Antibody variants against a DUF1902 protein

The target is a DUF1902 domain-containing protein from Campylobacterales: MPAIFTANVEESDNDTWVIRLTDTEDTRQVICKDMDDFSKQLALMSEDYGSDIEVQWSKDDDVTDEHFYELHQQMAKIKEDLDLDD

The starting antibody Fv, numbered sequentially along each chain, is: VH: EVQLVQSGAEVKKPGASVKVSCKASGYRFEIYPMHWVRQAPGQGLEWIGGIRLVNDEIKYRQKFQGRVTMTADTSTSTVYMELSSLRSEDTAVYYCARGNRKINPFGIRSAGVVWGQGTLVTVSS VL: DVQVTQSPSSLSASVGDRVTITCRSSQSILNKRGRSTLSWYLHKPGKAPQLLIYEVSNRASGVPDRFSGSGSGTDFTLTISSLQPEDFATYYCMQGLGTTGTFGQGTKVEIK

Here is the predicted structure of the unmutated complex.
Amino acid sequence: MPAIFTANVEESDNDTWVIRLTDTEDTRQVICKDMDDFSKQLALMSEDYGSDIEVQWSKDDDVTDEHFYELHQQMAKIKEDLDLDD
Amino acid sequence: EVQLVQSGAEVKKPGASVKVSCKASGYRFEIYPMHWVRQAPGQGLEWIGGIRLVNDEIKYRQKFQGRVTMTADTSTSTVYMELSSLRSEDTAVYYCARGNRKINPFGIRSAGVVWGQGTLVTVSS
Amino acid sequence: DVQVTQSPSSLSASVGDRVTITCRSSQSILNKRGRSTLSWYLHKPGKAPQLLIYEVSNRASGVPDRFSGSGSGTDFTLTISSLQPEDFATYYCMQGLGTTGTFGQGTKVEIK
Repeated sequence: MPAIFTANVEESDNDTWVIRLTDTEDTRQVICKDMDDFSKQLALMSEDYGSDIEVQWSKDDDVTDEHFYELHQQMAKIKEDLDLDD
Repeated sequence: EVQLVQSGAEVKKPGASVKVSCKASGYRFEIYPMHWVRQAPGQGLEWIGGIRLVNDEIKYRQKFQGRVTMTADTSTSTVYMELSSLRSEDTAVYYCARGNRKINPFGIRSAGVVWGQGTLVTVSS
Repeated sequence: DVQVTQSPSSLSASVGDRVTITCRSSQSILNKRGRSTLSWYLHKPGKAPQLLIYEVSNRASGVPDRFSGSGSGTDFTLTISSLQPEDFATYYCMQGLGTTGTFGQGTKVEIK
């Protein structure tokens, strides 16, 4: 049974966005500035897990279409750059 | 594909030092920890230490504390392990190893350990 | 440092036998979620080690049902319910995976 993390996209200062990454089992949270930072924080927060991890994405209602598009472009780039099986 | 390529075999005298390199490719070097493990002839695997590349946190097994130094060079995706004050019982094959965790935006799956090919270090007088 | 000790160091068995290998840690190995960070690996010469069991009792993907893990506290067991020809190998328990890791000394399972 995988451990569940949530990732919520939020508007931030200076016309930017962030990702609030939460471990739902112990309520630890970190704010990630982009998908590169997200990948690093997810790896660090889950380091002691032996189990698989599932990330459930959401976004705040006020996240702009432009920012959501940027997020998806970053997601696509990360998968391409890493040549992941998933 | 994920690959770990280590430097070549070394022959050393007691009291000397050895520095083994491990060049990584095929994955995002900076988000996965790297471990060093050795196997002496006829013996099992022995963990030496590890480096968490995300924040450069390093931990060594206590019996190696003071004799081992691990470093990393992100620009070349290379991790180094230096063992000093060598003794005959340090004769072993030394491996770098990385947990084979597949990370993408939607999760992580664990898939064992990726090993380097090993580096034979022989300590003899 | 956490140390893990396996027993036995070696054993001889025949195809079809039930095999049990034990691992004892020198101290508790619970992560912050209260789960023991104990794994079992199979290793054959010339091949990469293969993960069998993680977090005490969870079979890794693709690992046959004949492999099972159990244990609590500091005492852990790998069981092979019916040994197959491909199972003759050296088995390691391992504690941790983050920035630390500790292997047992290994158990060699040999054909009788």

Every structure and every effect on binding described here is predicted by computation, not measured.

Q: The starting design is the first reference. Its heavy-chain G107 only grazes target I53, E54 and V55, and its light-chain K32 lies against the similarly charged target R28. What does heavy-chain G107R/light-chain K32R do?

A: The pair is predicted to be helpful, and this variant becomes the reference. Heavy-chain R107 forms a salt bridge with target D86, and nearby heavy-chain R109 gains bridges to target D52 and E54. Light-chain R32 remains beside target R28 but now pairs with target D26 and D48. Better charge pairing with an acidic surface probably explains the gain, though neither mutation is tested alone.

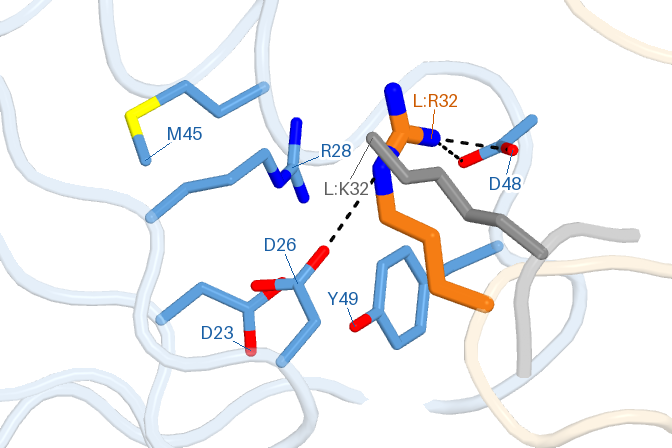
Light-chain K32R, with the old side chain gray, the new one orange and target residues including D26, R28 and D48 blue. Throughout, dashed lines are the polar contacts of just the one model drawn; a bond that most other predictions lack is treated as absent in the text.

Q: Heavy-chain K102 rests against target L84, while heavy-chain N104 brushes target L42 and L82 to L84. How does heavy-chain K102R/N104F fare?

A: It is predicted to be very harmful. The antibody can no longer be placed reliably on the target, so no new contacts explain the result. Since the positive charge is kept, side-chain shape or bulk in CDR-H3 may be the problem.

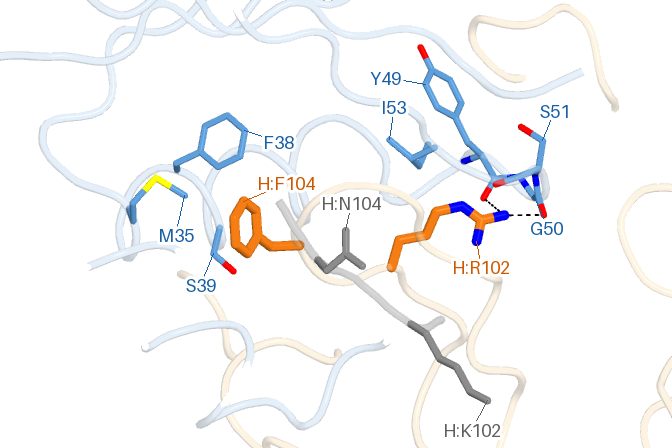
Heavy-chain K102R/N104F, shown with target M35, F38, Y49 and I53.

Q: Heavy-chain I108 sits against target L42 and I53 and shares a backbone hydrogen bond with the latter. Light-chain T99 has no lasting target contact. What follows from heavy-chain I108F/light-chain T99H?

A: The predicted effect is strongly harmful, and the modelled binding position is uncertain. An aromatic ring may fit poorly in the space isoleucine occupies, although the light-chain mutation could also contribute.

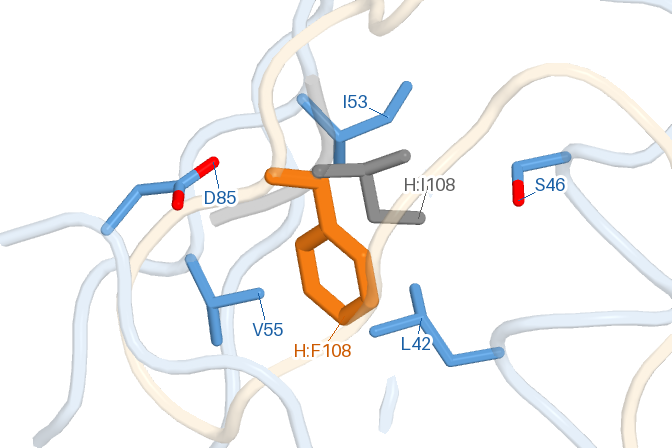
Heavy-chain I108F, shown with target L42, I53 and V55.

Q: Heavy-chain F106 touches target W57 and M75 and bonds backbone to backbone with target V55. Light-chain R32 pairs with target D26 and D48. What about heavy-chain F106Q/light-chain R32W?

A: This variant is predicted to be harmful. The glutamine keeps the backbone bond but trades target W57 and M75 for K79. The tryptophan lies against target D26, R28, D48 and Y49 but cannot form salt bridges. Lost hydrophobic contact, lost charge pairing or both could be responsible.

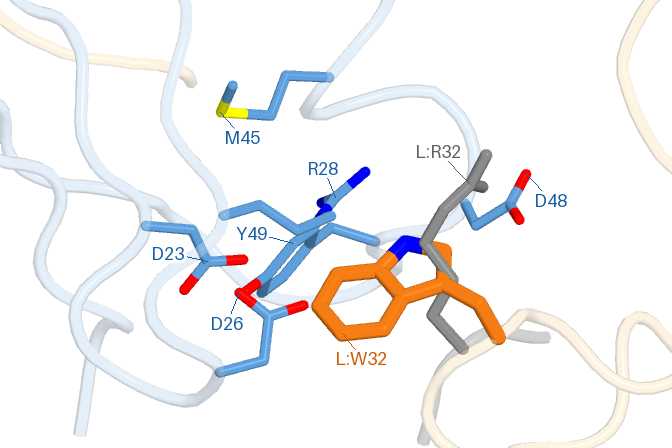
Light-chain R32W near target D26, R28, D48 and Y49, with the old binder overlaid on the new pose.

Q: Light-chain R33 forms a salt bridge with target E25, bonds to the backbone of target M1 and touches target A3 and Y49. With heavy-chain F106 still against target W57 and M75, what does heavy-chain F106H/light-chain R33P do?

A: It is predicted to be harmless, with no real gain, so the reference stays. The histidine retains only the backbone bond to target V55, and the proline only the contact with target Y49. Neither old side chain seems essential, which casts suspicion on light-chain R32W in the previous variant.

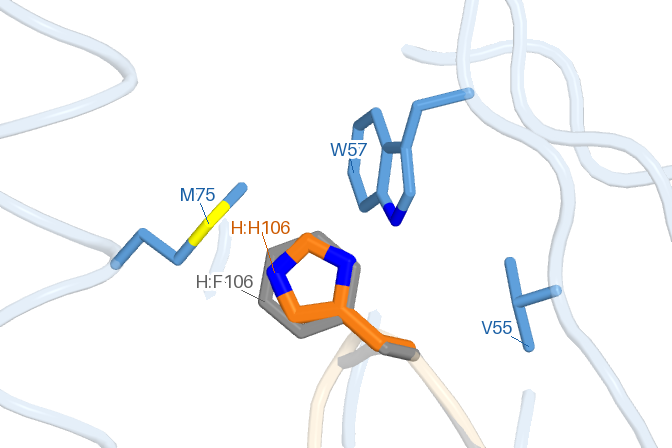
Heavy-chain F106H beside target V55, W57 and M75.

Q: Light-chain Y54, in the framework, leans on target G50, and light-chain R33 reaches target M1, A3, E25 and Y49. How does light-chain R33H/Y54H compare?

A: The change comes out as harmless in the prediction, and is not kept. Light-chain H33 hydrogen-bonds to target Y49, while light-chain H54 hardly reaches target G50. Light-chain R35 takes up a salt bridge with target E25, perhaps making up for the lost arginine.

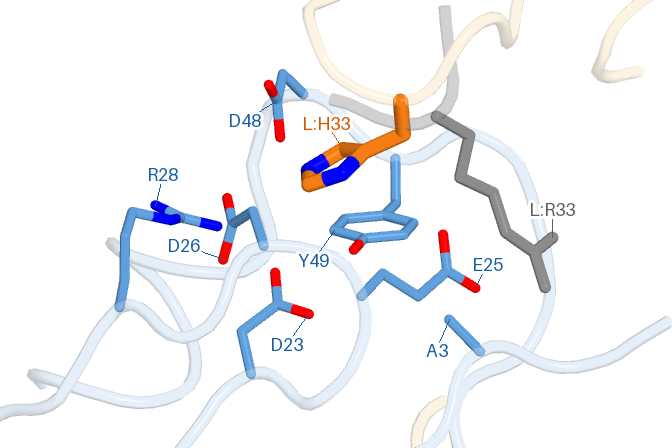
Light-chain R33H among target E25, D26 and Y49.

Q: Heavy-chain R28 makes a salt bridge with target D36 and a hydrogen bond with target S39, and light-chain Y54 touches target G50. What happens with heavy-chain R28K/light-chain Y54F?

A: These mutations are predicted to be harmless, leaving the reference in place. The lysine gives up those polar contacts and rests on target L82, and the phenylalanine covers target G50 and S51. Heavy-chain R107 also loses its bridge to target D86, so these particular salt bridges appear dispensable.

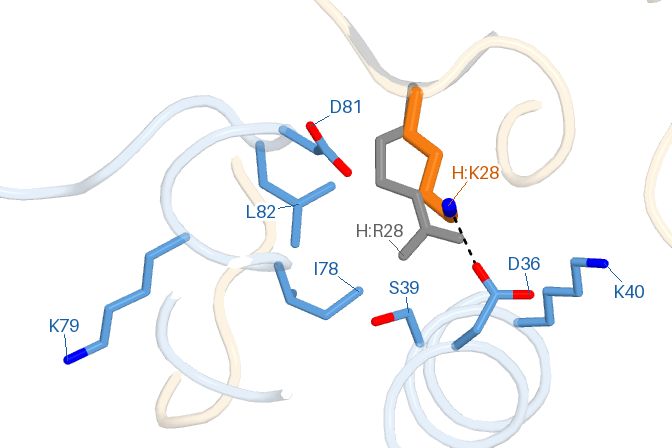
Heavy-chain R28K, shown with target D36, S39 and L82.

Q: Heavy-chain P105 nestles against target M35 and M75, and its backbone bonds to target W57. Heavy-chain R109 pairs with target D52, E54 and D86. What is the effect of heavy-chain P105G/R109Y?

A: It is predicted to be severely harmful, and no dependable arrangement of the complex emerges. Glycine probably loosens the loop and removes hydrophobic contact, while tyrosine removes a charge facing acidic residues. Their shares cannot be separated.

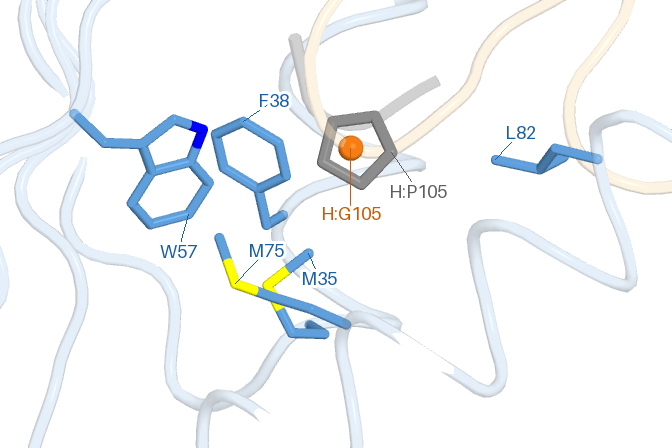
Heavy-chain P105G, shown with target M35, W57 and M75.

Q: Heavy-chain K102 contacts target L84, and light-chain N31 skims target D48 and G50. How does heavy-chain K102D/light-chain N31Y turn out?

A: The pair is predicted to be very harmful, with a complex too uncertain to read. Placing a negative charge near an acidic target is a plausible cause, as is the bulk of tyrosine.

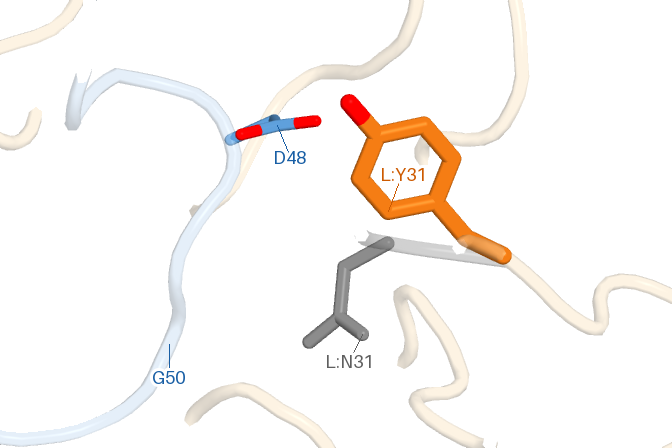
Light-chain N31Y near target D48 and G50, with the variant overlaid on the reference pose.

Q: Light-chain E55 lies against target G50, and heavy-chain K102 against target L84. What does heavy-chain K102I/light-chain E55Y bring?

A: A strongly harmful effect is predicted, and the antibody's placement is again unresolved. Isoleucine offers hydrocarbon surface but lacks lysine's reach and charge, which may matter. The tyrosine could also crowd the target loop.

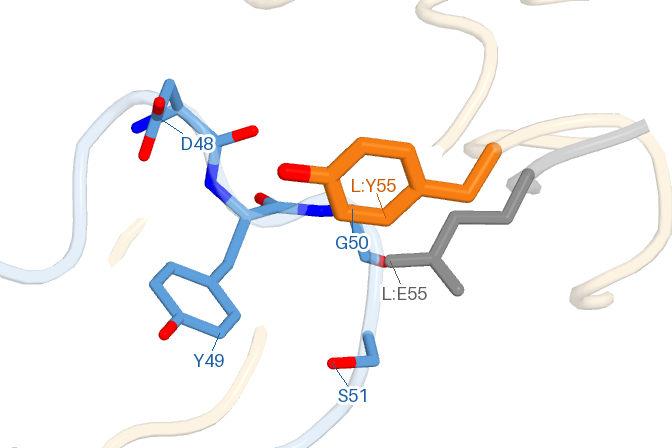
Light-chain E55Y near target Y49, G50 and S51, with the variant overlaid on the reference pose.

Q: Heavy-chain I31 touches K40 on a target helix, and heavy-chain K102 touches target L84. What about heavy-chain I31D/K102L?

A: This too is predicted to be very harmful. There is no trustworthy structure to show whether the aspartate pairs with target K40. Loss of heavy-chain K102 is a recurring suspect, though always alongside another mutation.

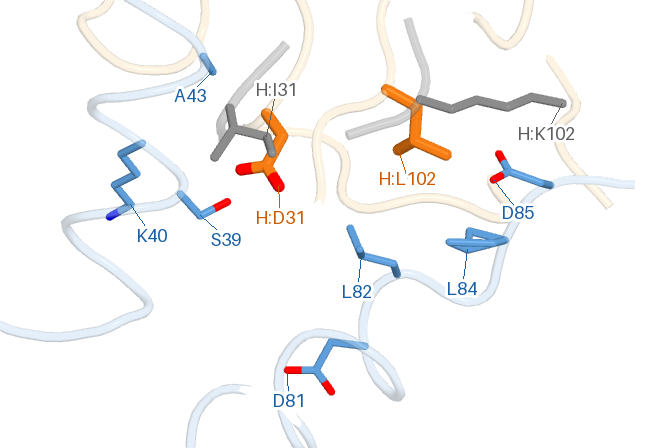
Heavy-chain I31D/K102L, shown with target K40, L82 and L84.

Q: Heavy-chain R107 forms a salt bridge with target D86, while heavy-chain I31 meets target K40. How does heavy-chain I31L/R107G fare?

A: It is predicted to be harmless, and the reference is unchanged. The leucine contacts target S39 and K40, and the restored glycine makes only glancing contact with target I53 to V55. This suggests that light-chain K32R supplied much of the first variant's gain, unless the leucine offsets a loss here.

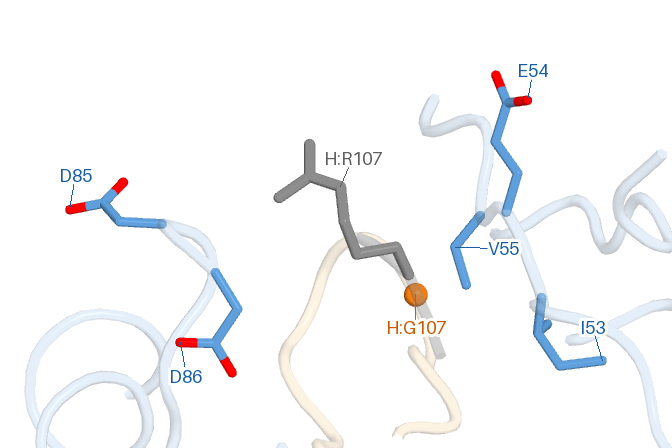
Heavy-chain R107G, shown with target I53, E54, V55 and D86.

Q: Heavy-chain I108 fits against target L42 and I53, and light-chain R32 bridges to target D26 and D48. What comes of heavy-chain I108T/light-chain R32K?

A: The combination is predicted to be harmful. The threonine keeps isoleucine's partners and backbone bond, but the lysine touches only target Y49. The missing salt bridges are a likely cause, and a smaller, more polar residue on the hydrophobic patch may add to the cost.

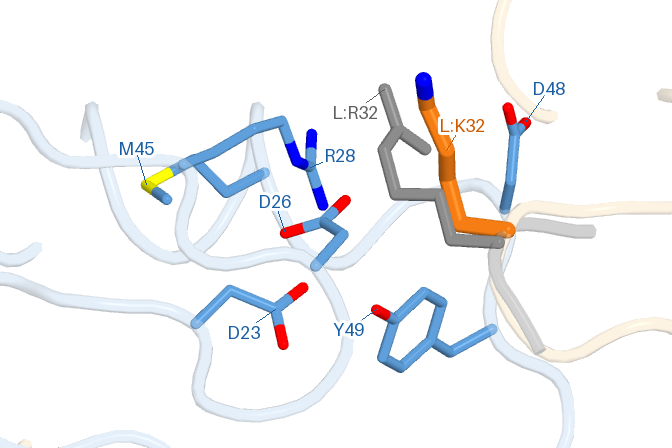
Light-chain R32K among target D26, R28, D48 and Y49.

Q: Heavy-chain Y27 just reaches target D81, and heavy-chain K102 rests on target L84. What does heavy-chain Y27R/K102N do?

A: It is predicted to be very harmful. The arginine gains a salt bridge with target D81 and contacts with target L84 and D85, but sits near the positive target K77. The asparagine only grazes target I53. Losing the lysine, possibly together with that repulsion, seems to outweigh the added contacts.

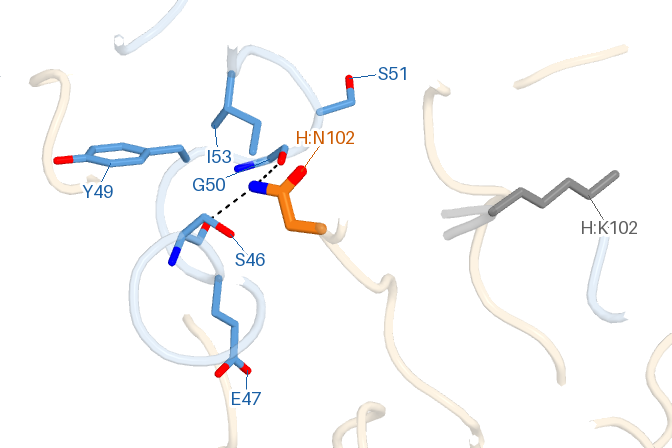
Heavy-chain K102N, shown with target S46, S51 and I53, with the old binder overlaid on the new pose.

Q: Light-chain N31 lightly brushes target D48 and G50, and light-chain L97 lies against target D48. How does light-chain N31K/L97H compare?

A: The prediction is a harmless change, which is not carried forward. The lysine finds no stable partner, and the histidine keeps the contact with target D48. Both positions appear to allow some variation.

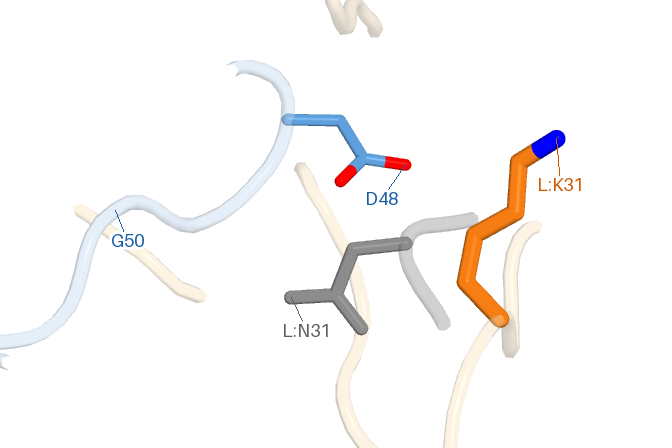
Light-chain N31K, shown with target D48 and G50.

Q: Heavy-chain K102 meets target L84, and heavy-chain I108 meets target L42 and I53. What happens with heavy-chain K102D/I108V?

A: The variant is predicted to be severely harmful, and its docking is unreliable. Valine is only slightly smaller than isoleucine, so the charge reversal is the likelier cause, in line with the other replacements of this lysine.

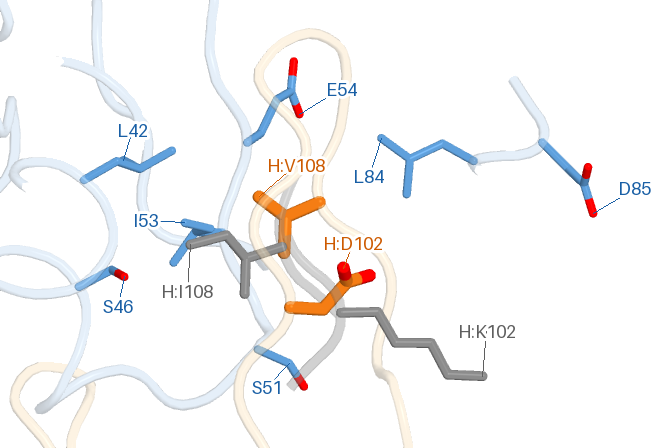
Heavy-chain K102D/I108V, shown with target L42, I53 and L84.

Q: Light-chain R32 pairs with target D26 and D48 while sitting near target R28, and light-chain T37 scarcely reaches target D48. What is the effect of light-chain R32H/T37F?

A: It is predicted to be very helpful, and this variant becomes the reference. The histidine hydrogen-bonds to target D48, and the like-charge contact with target R28 is gone. The phenylalanine spreads over target D48, Y49 and G50, while heavy-chain E30 gains a salt bridge with target K40. Added packing and reduced repulsion may outweigh the arginine's lost bridges, but neither mutation can be credited alone.

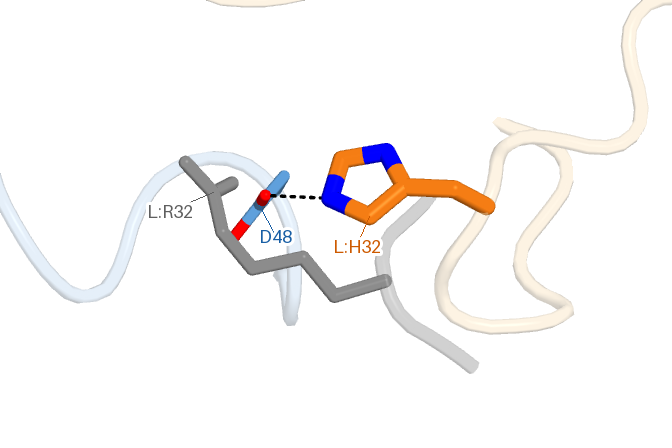
Light-chain R32H beside target D48, with the old binder overlaid on the new pose.

This last variant is the best overall, with a confidently modelled interface and far better predicted binding than the start. It differs from the start by heavy-chain G107R and light-chain K32H/T37F: VH: EVQLVQSGAEVKKPGASVKVSCKASGYRFEIYPMHWVRQAPGQGLEWIGGIRLVNDEIKYRQKFQGRVTMTADTSTSTVYMELSSLRSEDTAVYYCARGNRKINPFRIRSAGVVWGQGTLVTVSS VL: DVQVTQSPSSLSASVGDRVTITCRSSQSILNHRGRSFLSWYLHKPGKAPQLLIYEVSNRASGVPDRFSGSGSGTDFTLTISSLQPEDFATYYCMQGLGTTGTFGQGTKVEIK

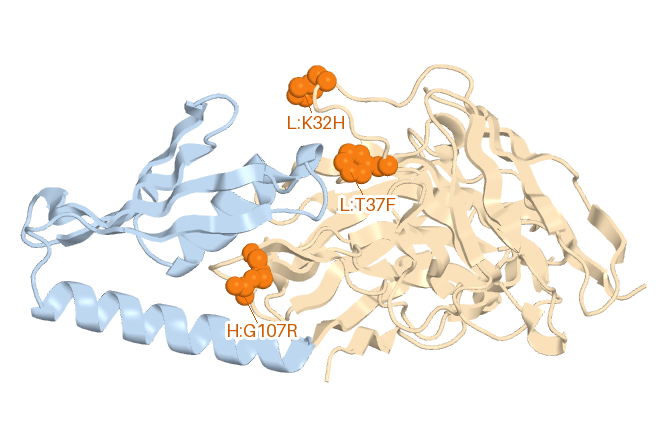
The final complex, with the target pale blue, the binder pale orange and the side chains that differ from the start as orange spheres.

The predictions favor a CDR-H3 whose backbone, at heavy-chain positions 105, 106 and 108, hydrogen-bonds to the target strand from I53 to W57. They favor keeping heavy-chain K102, the rigid P105 near target M35, the aliphatic I108 against target L42 and I53, and the positive R109 near target E54, although all this evidence comes from paired mutations. On the light chain, they favor an aromatic ring at position 37 over target D48 to G50, together with a residue at 32 that bonds to target D48.

Heavy-chain positions 28, 106 and 107 and light-chain positions 33, 54 and 97 appear more forgiving. The changes to avoid are those seen in variants with poorer predicted binding: aromatic or polar residues at heavy-chain 108, heavy-chain P105G/R109Y, tryptophan or lysine at light-chain 32 and, most consistently, replacement of heavy-chain K102, whose modest contacts do not explain its apparent importance.